Antibody Fv designs against a bacterial helix-turn-helix transcriptional regulator

Target: MATRTAAQRRFEERAAYDAYLATCPARELLDRLSDKWVSLVLTALADGPLRYSDVNRVIAGVSQKMLTRTLRALERDGLLTRTVTASVPVRVDYRLTPLGRSLLPVMAAVKAWAEDHIEEVRTARLGYDRAAAEPPVSGP

Starting Fv, with VH and VL each numbered sequentially: VH: EVQLVESGGGLVQPGGSLRLSCAASGFLSTVYEIHWVRQSPGKGLEWVARIITNVGSTRYADSVKGRFTISADTSKNTAYLQMNSLRAEDTAIYYCSRWTFLLHLLKEYWGQGTLVTVSS VL: DIQMTQSPILLSASVGDRVTITCRASQDIESSLAWYQQRTNGSPRLLIYSASNLASGVPSRFSGSRSGTDFTLTISSLQPEDEADYYCQQLYSFPYTFGAGTKVEIK

Predicted structure:
């Protein structure tokens, strides 16, 4: 019967904790929403469906590669649907699902918190950066 | 098809009150921002107030803080600006504007404006 | 409050001229600046957002640029329908202040 060392036990415990965090639903959602393009696509579709070219136009600075990747990820997660209409030329529309639409109030609450507290955050950042930039005072 | 219409402007004495309305039609989302912007002769445009309709978060310019209250009634698709303790410098055309809450000015809609005159 | 200093106040130019209007922010606002056009008796119309992005339906002769806290609206070849007042607005922090405006007249 092999006994584990303290180092082996610590390694195994960290690995188990890391696996738990990887499956946490709240962390999974926060990872998705931290992608700048995800939030912007959800917001762009808030008032109804848009064609690919319309989404690309309204989101400044997004490459076609990044936009396509983002739309596919959101479609895969069931947050939007892609609808093809037989016409000449073929029309493709993107639309929020009810699930995707249910995230809009969550994002609005995040915006409201940011507006309420951003000056406090900025003030703290300036204080931190000022202290880090000052040379050490003699003594101690 | 998308339309914003302001109403409620008029002539009022200093110290009086008015309530402006911004009626919206043709919009699908109930999560958006309404901004009030005013324009006076010779002074140009001044941002006045904003509400995020779903969460009810409000912001005001310092010049109107404590005197003006922005609100929204989503069941009527209408936003309001309650203006109290009116002053001569509040004389302006008042516009309402609808903004997408994260993509500011991406889809921006403006009403035609309503005139408020504060005169003794 | 962030002050937006806009110049010139009045600009008179001929059809076909290149015209420029500038706004200077009193502090860093990143690229959080919009340009508006307002014709006589009209509502404001968005031209440029995020300092340099052309709004939907705006002619390509309009462009915007940023150098630090200095922002420029350019009309590459002035047209008769461009006679209007022009405003900048910062969207970096509340209150969202406007510049004082530039009146563009056709000679």

All structures and effects on binding are computed estimates, not measured results.

Variant 1. With VH S to N at position 57, VH L to I at 103 and VL N to D at 53, the binder is predicted to bind about as well as before. VH I103 covers target L40, T43 and A44 as leucine did. VH N57 gains a hydrogen bond to target E115, while VL D53 loosens its contact with target A60, so these may cancel. The starting design stays.

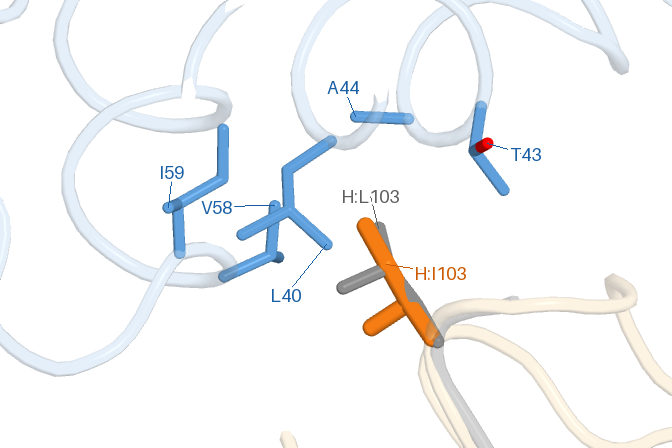
VH L to I at 103 near target L40, T43 and A44, with the old side chain gray, the new one orange and target residues blue. Throughout, dashed lines are the polar contacts of just the one model drawn; the discussion ignores those that don't recur across predictions.

Variant 2. The variant with VH N to A at position 54 and K to R at 107 is predicted to bind better. VH A54 keeps the contact with target P105, a nonpolar ring that suits a methyl group. Lysine at VH 107 lay against target L50, whereas arginine grazes D47, G48 and L50, putting its charge near an acid. Either mutation may be responsible, and both are carried forward.

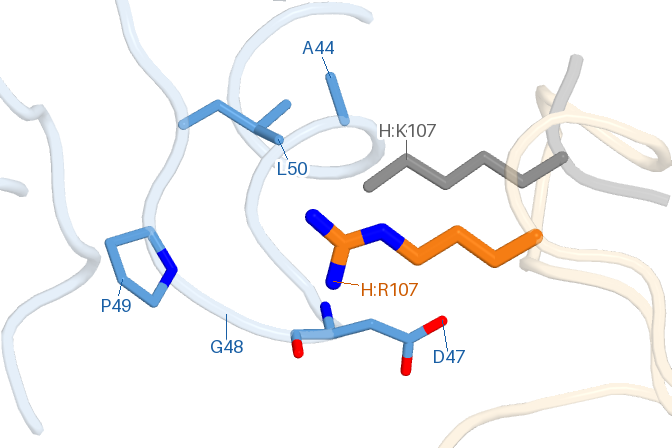
VH K to R at 107 near target D47, G48 and L50.

Variant 3. For VH V to I at position 31, A to E at 54 and T to A at 100, predicted affinity goes down. VH I31 still meets target L104 and P105, but VH E54 only brushes P105, a poor partner for a carboxylate. VH 100 trades a faint contact with target D47 for one with T43, and VH V55 loses target A109. Variant 2 remains the best design so far.

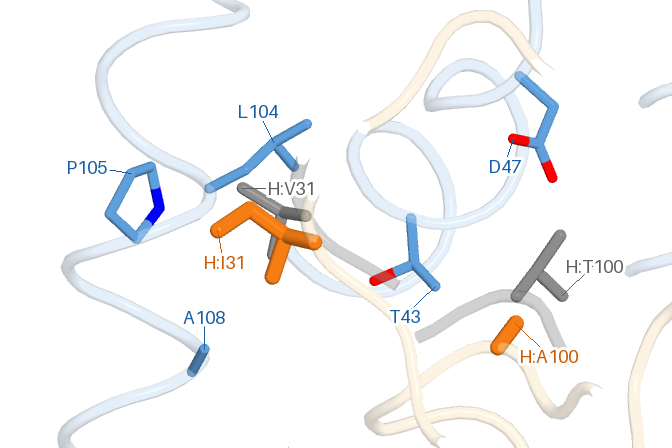
VH V to I at 31 and T to A at 100 near target T43, D47, L104 and P105.

Variant 4. In the variant with VH L to Q at position 103, VH R to A at 107 and VL S to D at 32, the modelled interaction is greatly weakened. It cannot be placed reliably on the target, so its contacts are unknown. Putting an amide where leucine covered target T43 and A44 could cost hydrophobic contact, and alanine removes a charge near target D47. VL S32 had no stable contact. The mutations are dropped.

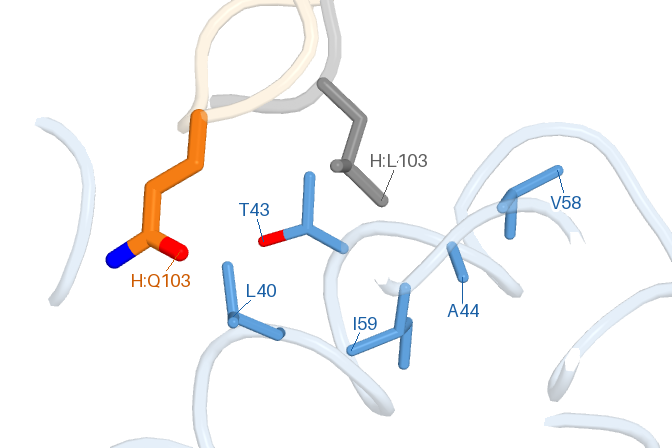
VH L to Q at 103, laid onto the earlier design's pose, near target L40, T43 and A44.

Variant 5. Once VH is changed from L to P at position 28, E to R at 33 and L to W at 103, the predicted interaction is severely undermined. VH E33 formed a salt bridge with target K111. Arginine reaches target E115 instead, but probably repels K111. The bulky VH W103 moves from target T43 and A44 to S39 and L40, while VH P28 keeps leucine's contact with target D47. None is kept.

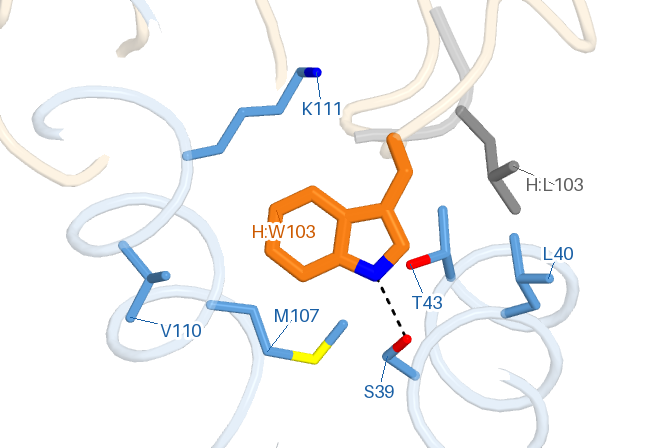
VH L to W at 103 near target S39, L40 and T43, with the old binder laid onto the new pose.

Variant 6. With VH T to P at position 53, L to F at 103 and R to I at 107, the binder is expected to bind worse. VH F103 leaves target T43 and A44 for S39 and M107, and VH L105 takes over the vacated surface. VH I107 loses arginine's light contacts around target D47, a plausible cost. Neither residue at VH 53 holds a contact. Variant 2 stays.

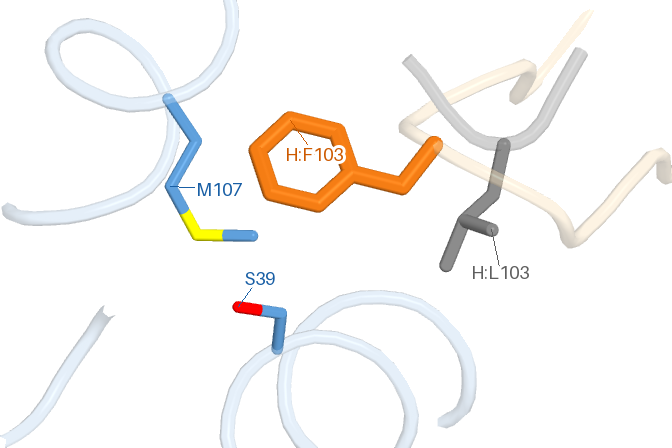
VH L to F at 103 near target S39 and M107, with the old binder laid onto the new pose.

Variant 7. The variant with VH V to M at position 31 and R to K at 59 is predicted to bind worse. VH M31 rests on target L104 and P105, like valine. VH K59 exchanges arginine's hydrogen bond to the target E115 backbone for a salt bridge with D116. Elsewhere, VH L103 loses target T43 and A44, though other contacts form. The contacts give no clear cause, and the pair is dropped.

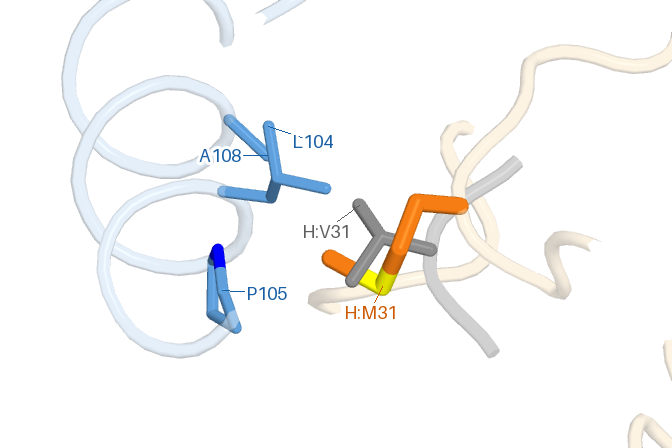
VH V to M at 31 near target L104, P105 and A108.

Variant 8. For VH Y to F at position 32, R to K at 59 and H to E at 104, predicted affinity goes up. VH K59 again pairs with target D116, but it also did so in variant 7 and cannot alone explain the gain. VH E104 gives up histidine's hydrogen bond to target K111 and skims L40, while neither ring at VH 32 makes a stable contact. VH L105 settles onto target A44 and V58 as VH L103 withdraws, suggesting a repacked CDR-H3. This becomes the best design so far.

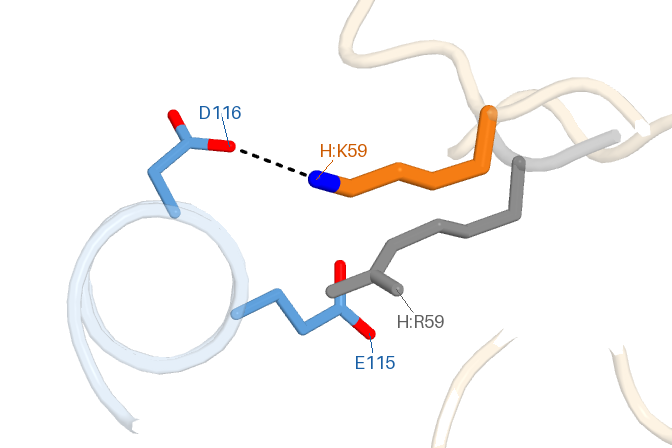
VH R to K at 59 near target E115 and D116.

Variant 9. In the variant with VH S to A at position 29, S to G at 57 and L to P at 102, the computed interaction is much weaker. VH 102 shifts from target S39 and T43 to L40 and T43, and neighboring VH F101 loses its backbone hydrogen bond to target K111. Proline restricts the backbone and may distort this loop. VH A29 loses target A46, and VH G57 loses faint contacts with target A112 and E115. Variant 8 stays.

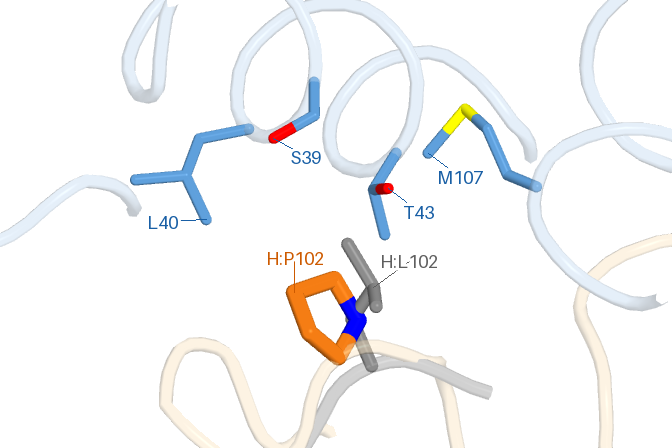
VH L to P at 102 near target S39, L40 and T43.

Variant 10. Once VH L to E at position 28, VH S to I at 29 and VL Y to Q at 92 are made, the predicted interaction is strengthened. Leucine at VH 28 lay against the acidic target D47, whereas glutamate forms a salt bridge with R101, a likely better match. VH I29 and VL Q92 let go of target A46 and R122, respectively, but VH F32 now covers A46 and D47. All three are carried forward.

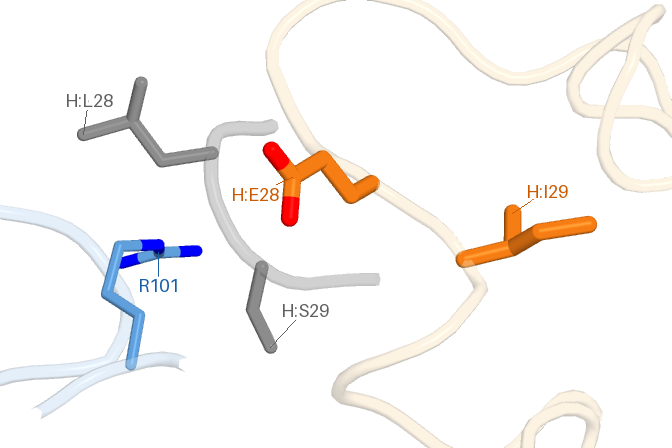
VH L to E at 28 and S to I at 29 near target R101, with the old binder laid onto the new pose.

Variant 11. With VH E to Q at position 28, S to L at 57 and R to M at 98, the binder is predicted to bind far worse. No dependable complex emerges. Neutral side chains cannot keep the salt bridges from VH E28 to target R101 and from VH R98 to target D47, which may explain the loss. Leucine also adds bulk where serine grazed target A112 and E115. Variant 10 stays.

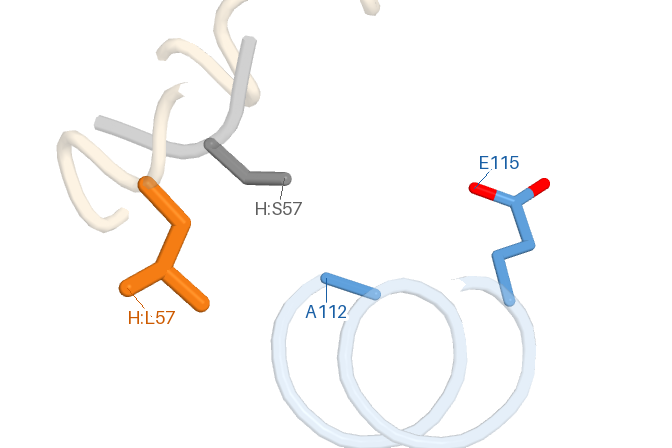
VH S to L at 57 near target A112 and E115.

Variant 12. The variant with VH R to F at position 50 and S to K at 57 is expected to bind far worse. VH R50 formed a salt bridge with target E115 despite lying near the positive K111, and phenylalanine hardly reaches E115. VH K57 gains contact with target A112 and a salt bridge with D116, apparently without making up the loss. Both are dropped.

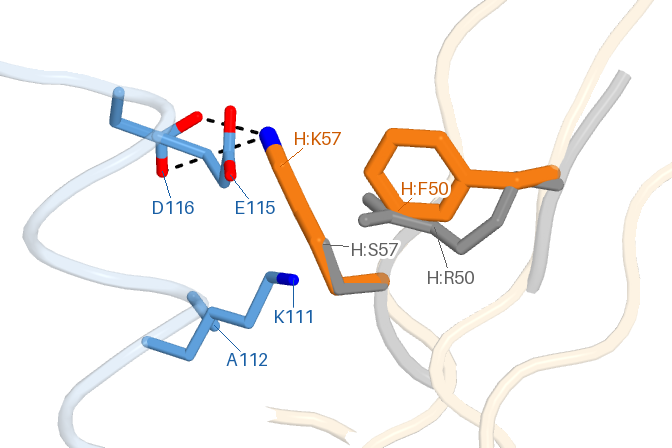
VH R to F at 50 and S to K at 57 near target K111, A112, E115 and D116.

Variant 13. For VH V to M at position 31, I to L at 52 and T to P at 53, predicted affinity rises. Valine at VH 31 was touching only target L104, and the longer methionine spans R101, L104 and P105. VH L52 keeps target K111 and A112 but loses A108, VH P53 has no stable contact, and VH F101 regains target M107. VH M31 and P53 each appeared in a poorer variant, so any benefit from them seems to depend on context. This is the new best design so far.

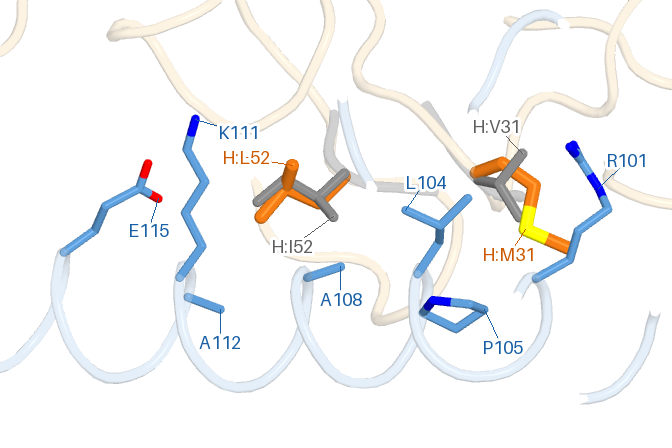
VH V to M at 31 and I to L at 52 near target R101, L104, P105, K111 and A112.

Variant 14. In the variant with VH E to L at position 33, E to H at 104 and R to L at 107, the modelled interaction is sharply weakened. Its placement is too uncertain to read contacts from. The leucines remove the charges that paired VH E33 with target K111 and VH R107 with target D47, a likely cause. VH R107 also hydrogen-bonded to the target T43 backbone, while VH E104 only skimmed target L40. The mutations are dropped.

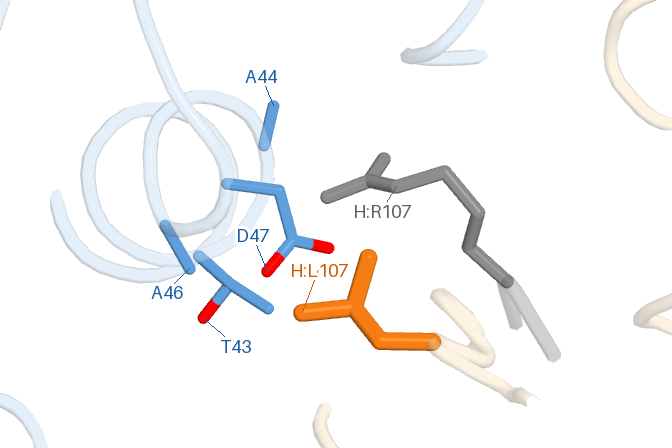
VH R to L at 107 near target T43, A44 and D47.

Variant 13 is the best overall, with a confidently modelled interface and far better predicted binding than the start: VH: EVQLVESGGGLVQPGGSLRLSCAASGFEITMFEIHWVRQSPGKGLEWVARILPAVGSTKYADSVKGRFTISADTSKNTAYLQMNSLRAEDTAIYYCSRWTFLLELLREYWGQGTLVTVSS VL: DIQMTQSPILLSASVGDRVTITCRASQDIESSLAWYQQRTNGSPRLLIYSASNLASGVPSRFSGSRSGTDFTLTISSLQPEDEADYYCQQLQSFPYTFGAGTKVEIK

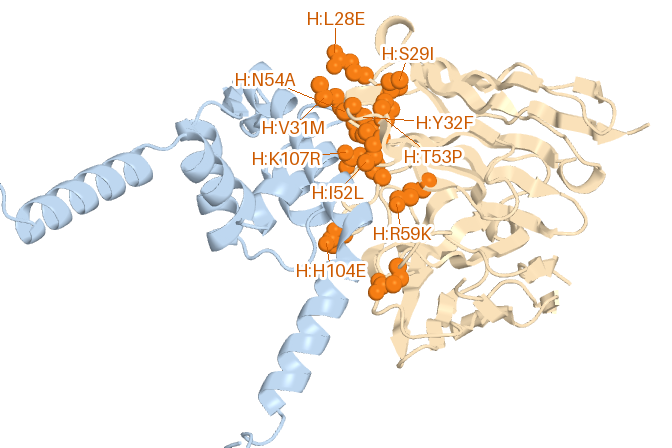
The whole final complex, with the target pale blue, the binder pale orange and side chains that differ from the start as orange spheres.

The predictions favor a hydrophobic center flanked by matched charges, supplied mostly by VH. An aromatic VH F101 covers target L104, M107 and A108, and aliphatic VH L102 and L105 cover the surface around target L40 and T43. Nonpolar VH M31, F32, L52, A54 and V55 extend the contact, with VL Y49 and F94 touching target V58 and E115.

For charges, the predictions favor an acid at VH 33 facing target K111, arginines at VH 98 and 107 facing target D47, arginine at VH 50 facing target E115, and a basic residue at VH 59 near target D116. They disfavor neutralizing or reversing these pairs, proline at VH 102, and glutamine or aromatic rings at VH 103. Every variant carried several mutations, so these preferences are inferred from combinations.